The target is a lysozyme inhibitor LprI family protein from Paraburkholderia, and the sequence used here may be just one domain of it.

Target sequence: MLLMLGSFTPSRVNAQSIYSERFDYKLYRSSAAYFLGKSTAWIDELCKAQHNASQEDMDQCAHREFEDADDKLNKELRLFSEKAARNDKSLKADNYPLAWPYFKNSQDAWVQYRDNYCYGETYGLGQASMRYIVFWGCMERITKSRLQELKAPDAG

Starting binder, a 94-residue minibinder: GLAEMAATIQAIAADGTNDPDEVRGQIATLEAILKELKQEFLKVHKRLKELQDKGKLSGGEEKELAEVKAKFLKLLKMIKAAEITIHRLKQKLQ

The site combines helical residues of the target, including Gln55, Met58, Glu65 and a stretch from Leu125 to Lys144, with loops around Ile18, His51 and Gln127. The binder faces it with helices 2 and 3. All structures here are predicted, and every verdict on binding comes from scoring their interfaces, not from measurement. Each mutant is made from, and compared with, the best design so far, called the template.

Problem. What does K74I, in helix 3, do to the starting design?

Solution. The mutant is level with the template by the score. Neither Lys74 nor Ile74 keeps a steady contact with the target, which probably explains why trading a charge for a hydrocarbon matters so little. Binder Leu42 picks up target Met130, without evident benefit. The edit is not kept.

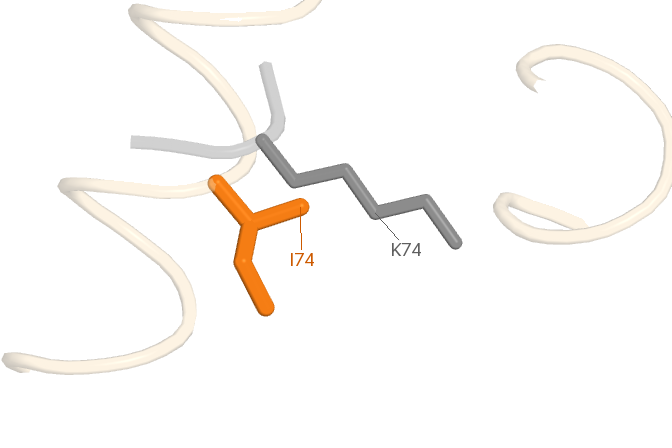
The K74I edit, with no target residue near enough to draw; close-ups show the old side chain in gray, the new one in orange and target residues in blue. Here and below, any dashes link polar atoms that lie close in one sampled model; only those that persist from model to model count as bonds in the text.

Problem. How does a mutant with K35Y in helix 2 and L76E in helix 3 fare?

Solution. It is a far poorer predicted binder and cannot be placed reliably on the target. In the template, Lys35 only grazes target His51 and Asn52, while Leu76 brushes target Leu125 and Met130. Putting a carboxylate beside those hydrophobic side chains could be costly, but the tyrosine arrives with it, so neither edit can be singled out. Both are dropped.

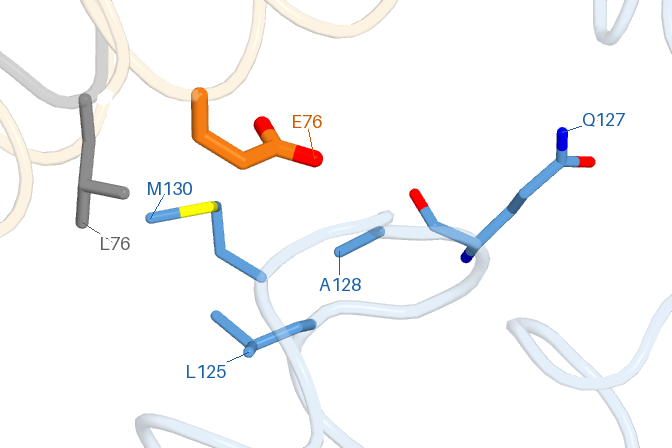
The L76E edit, with target Leu125, Gln127, Ala128 and Met130.

Problem. F41M exchanges one hydrophobic residue for another in helix 2. What follows?

Solution. The mutant is far inferior by the score, and its docking becomes uncertain. Phe41 rests against target Met130 in the template. A flat, rigid ring offers a methionine a broad surface to lie on, which a slender, flexible chain presumably cannot reproduce. Phe41 stays.

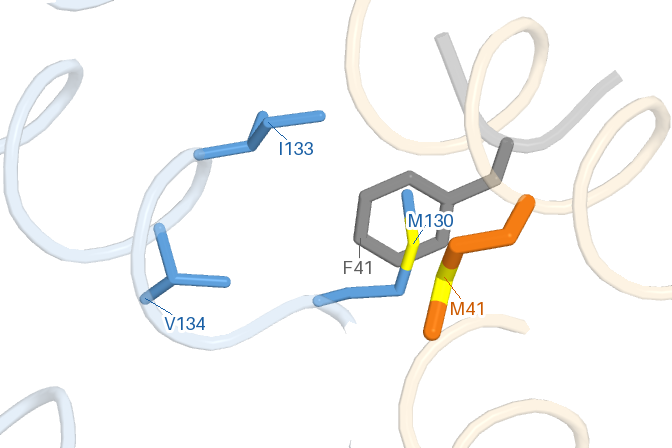
The F41M edit, with target Met130, Ile133 and Val134.

Problem. What is the effect of E83L in helix 3?

Solution. A much poorer predicted binder results, with no dependable bound arrangement. Glu83 hydrogen-bonds to target Ser129, something a leucine side chain cannot do. Leaving that polar partner unsatisfied is a likely cause, and Glu83 is retained.

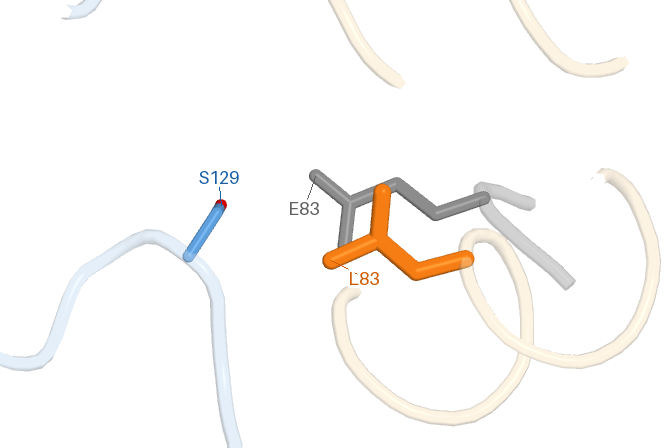
The E83L edit, with target Ser129.

Problem. Helix 3 next receives F72L. How does this mutant compare?

Solution. It is superior by the score. Phe72 only skims target Val134, and Leu72 has no consistent target contact, so the position's own contacts do not explain the gain. Elsewhere, binder Leu76 now sits against target Leu125 and Met130, and binder Leu42 also reaches Met130. The smaller residue may let its neighbors settle closer to the target. F72L enters the template.

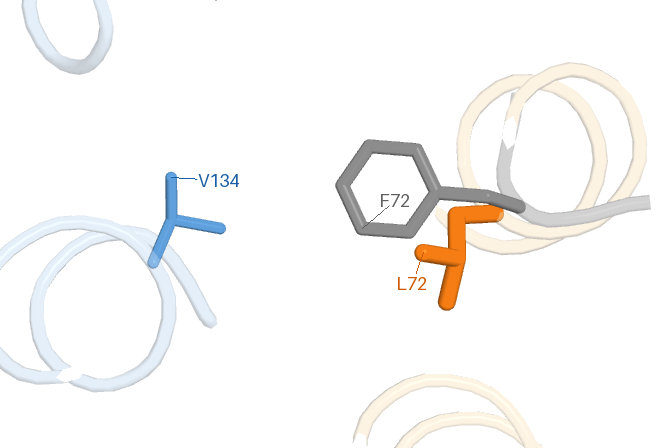
The F72L edit, with target Val134.

Problem. What happens with K38L in helix 2?

Solution. The mutant is a far poorer predicted binder, and no trustworthy complex emerges. Lys38 does double duty, hydrogen-bonding to target Gln55 while lying against target Met130. Leucine offers hydrocarbon surface but lacks lysine's reach and amino group, which suggests that packing alone is insufficient here. The edit is discarded.

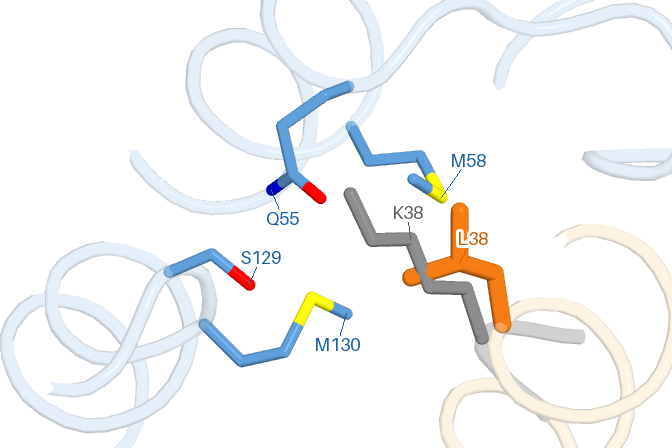
The K38L edit, with target Gln55, Met58, Ser129 and Met130.

Problem. L42I and H45Y lie one turn apart in helix 2. What do they do together?

Solution. By the score, this mutant is greatly inferior. Leu42 contacts target Gln50, Met58, Met130 and Ile133, whereas Ile42, branched nearer the backbone, keeps only the methionines. His45 leans on target Ile133, but Tyr45 packs on target Val134 instead and hydrogen-bonds to its backbone. Despite some new contacts elsewhere, binder Asp53 loses its salt bridge to target Lys144, and binder Leu76 leaves Met130. The altered shapes may shift the fit, though the blame cannot be divided. Neither edit is kept.

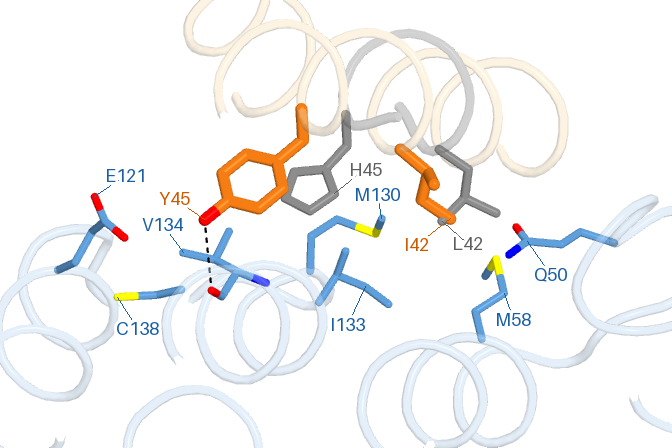
The L42I and H45Y edits, with target residues including Gln50, Met58, Met130, Ile133 and Val134.

Problem. K80E reverses a charge in helix 3. What is the result?

Solution. Predicted binding is essentially unchanged. Lys80 lies against target Gln127, and Glu80 touches both Gln127 and Ala128. Neither forms a salt bridge to the target, which may be why the sign of the charge matters little. Binder Lys38 gains a hydrogen bond to target Ser129 and some packing is added, while binder Leu42 loses target Ile133. The template keeps Lys80.

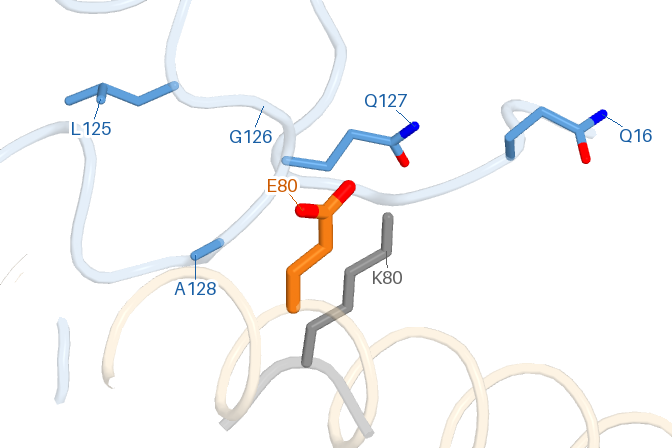
The K80E edit, with target Gln16, Leu125, Gly126, Gln127 and Ala128.

Problem. Where does K49Y, in helix 2, leave the design?

Solution. It leaves it far inferior by the score. Lys49 forms salt bridges with target Glu65 and Glu140. Uncharged Tyr49 cannot, and lies on target Gly137 and Arg141 instead. The salt bridge from binder Asp53 to target Lys144 also disappears. Fresh packing apparently cannot replace this charge pairing, so Lys49 remains.

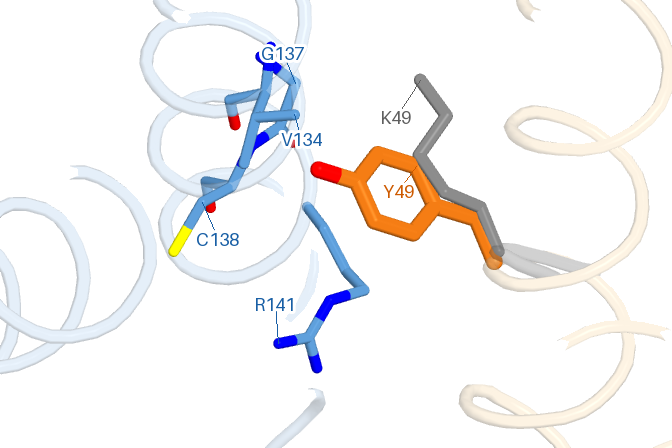
The K49Y edit, with the old binder laid onto the new pose and target Val134, Gly137, Cys138 and Arg141 drawn.

Problem. What comes of L42A in helix 2?

Solution. This mutant is a much poorer predicted binder. Leu42 spans target Gln50, Met58, Met130 and Ile133, but alanine's methyl group hardly reaches Gln50 and Met58. The shortened side chain probably leaves a hydrophobic space unfilled. Binder Gln52 gains a hydrogen bond to target Arg141, but the bridge from binder Asp53 to target Lys144 is lost again. Leu42 is preserved.

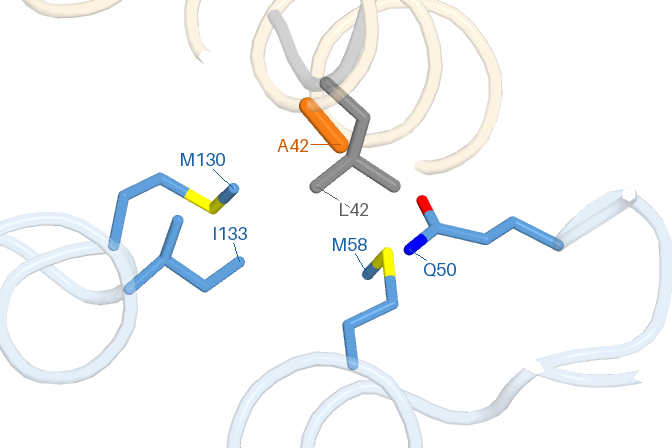
The L42A edit, with target Gln50, Met58, Met130 and Ile133.

Problem. How does H45Q, also in helix 2, compare with the template?

Solution. The score marks it as inferior. The His45 ring rests on target Ile133, while Gln45 makes only glancing contact with Ile133 and Gly137. Binder Leu42 also loses target Met130, although other contacts appear. A compact ring seems to fit this spot better than a flexible amide, and His45 stays.

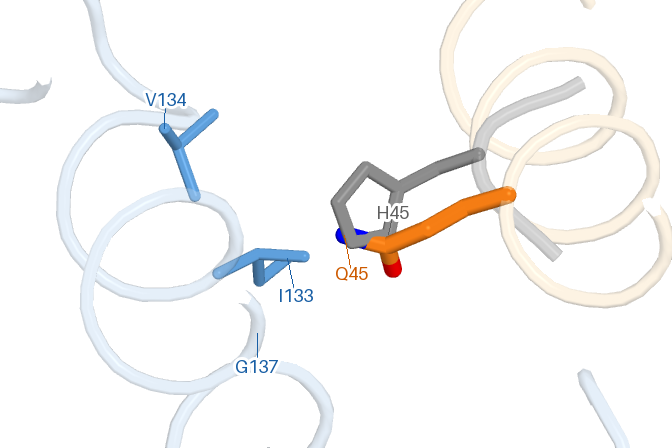
The H45Q edit, with target Ile133, Val134 and Gly137.

Problem. What does the combination of L76F and K80E do in helix 3?

Solution. It gives a better predicted binder. Leu76 touches target Leu125 and Met130, and Phe76 extends that contact to Gly126, Ala128, Arg131 and Val134. Glu80 lies against target Gln127, as the lysine does, and adds a hydrogen bond to its backbone. Binder Phe41 and Ile79 also gain packing. Since K80E alone makes no clear difference to the same template, the gain points to the larger ring filling this patch, at least with Glu80 present. Both edits join the template.

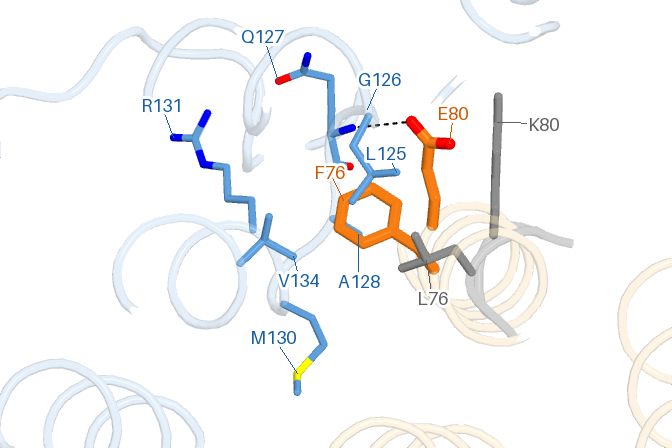
The L76F and K80E edits, with target Leu125, Gly126, Gln127, Ala128, Met130, Arg131 and Val134.

Problem. What is the consequence of K77H in helix 3?

Solution. Mutant and template are about equal by the score. Lys77 hydrogen-bonds to the backbone of target Leu125, and His77 does the same, so the interface changes little. The template keeps its lysine.

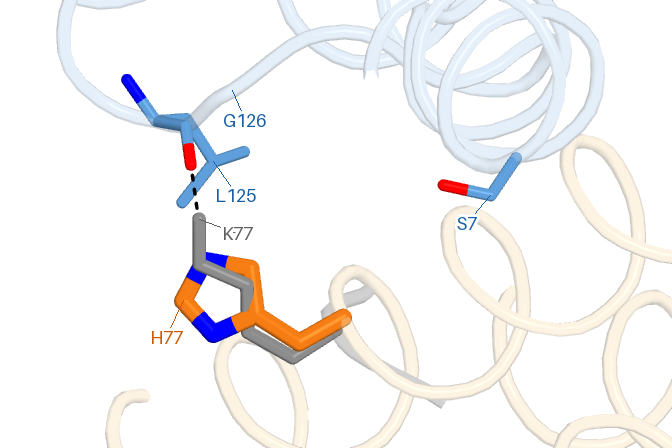
The K77H edit, with target Ser7, Leu125 and Gly126.

Problem. And what of K77E at the same position?

Solution. This mutant is a comparable predicted binder. Glu77 gives up the hydrogen bond to target Leu125 and finds no lasting replacement, while binder Ile84 loses contact with target Ala15. That bond therefore seems to contribute little, a reading that also fits the histidine mutant. The edit is not adopted.

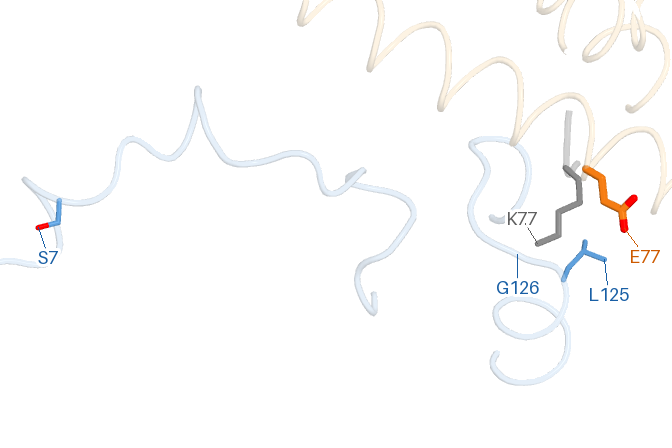
The K77E edit, with target Ser7, Leu125 and Gly126.

Problem. How does the design respond to K35Q in helix 2?

Solution. The score hardly moves. Lys35 only brushes target His51, whereas Gln35 hydrogen-bonds to its backbone. A bond at the rim of an interface competes with water, which may cancel its benefit. The template is unchanged.

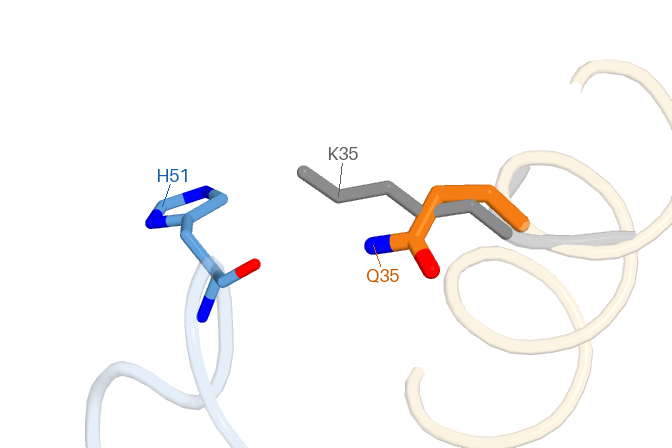
The K35Q edit, with target His51.

Problem. What do F76Y and H87N, both in helix 3, do as a pair?

Solution. The mutant is neither clearly superior nor inferior by the score. Tyr76 covers the same patch as Phe76 and adds hydrogen bonds to the backbone of target Gly126 and Ala128. His87 packs on target Ile18, but the smaller Asn87 only skims Gln16 and Ile18. The edits may offset each other, or both may be nearly neutral. Neither is carried forward.

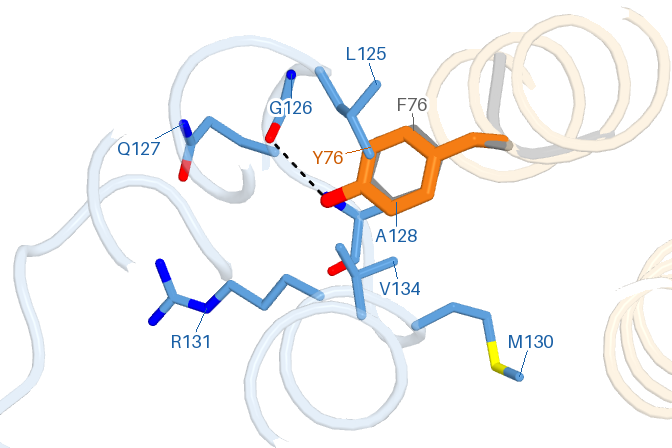
The F76Y edit, with target Leu125, Gly126, Gln127, Ala128, Met130, Arg131 and Val134.

The best design overall carries F72L, L76F and K80E. It is a far better predicted binder than the starting design, and its interface is modelled with confidence.

Final sequence: GLAEMAATIQAIAADGTNDPDEVRGQIATLEAILKELKQEFLKVHKRLKELQDKGKLSGGEEKELAEVKAKLLKLFKMIEAAEITIHRLKQKLQ

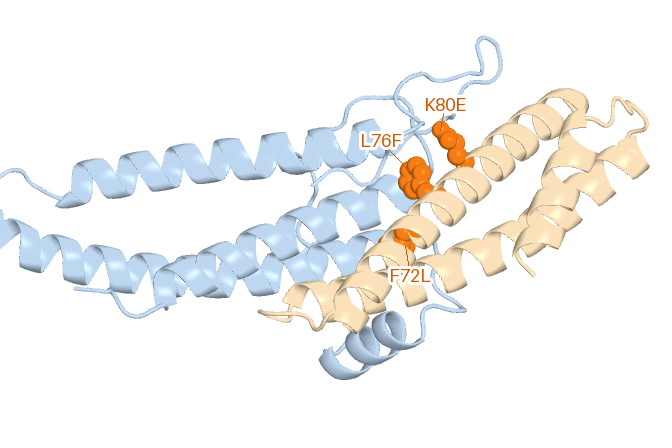
The whole final complex, with the target in pale blue, the binder in pale orange and the side chains that differ from the start as orange spheres.

The predictions favor a binder that closely surrounds target Met130 and its hydrophobic neighbors. That means an aromatic ring at binder position 41, leucine at 42, histidine at 45 against target Ile133, and a large ring at 76 across the target surface from Leu125 to Val134. At binder position 72, leucine is preferred to phenylalanine, probably for indirect reasons.

Around this core, the predictions favor matched polar partners: binder Lys38 for target Gln55 and Ser129, binder Glu83 for target Ser129, and binder Lys49 for target Glu65 and Glu140. The salt bridge from binder Asp53 to target Lys144 is lost in several poor mutants, though it is never tested directly.

The changes to avoid are hydrophobic replacements for Lys38, Lys49 or Glu83, shrinking Leu42, and exchanging the rings at 41 or 45 for flexible chains. Binder positions 35, 74, 77 and 80 tolerate the single edits tried, and an extra hydrogen bond at the rim does not by itself promise better predicted binding.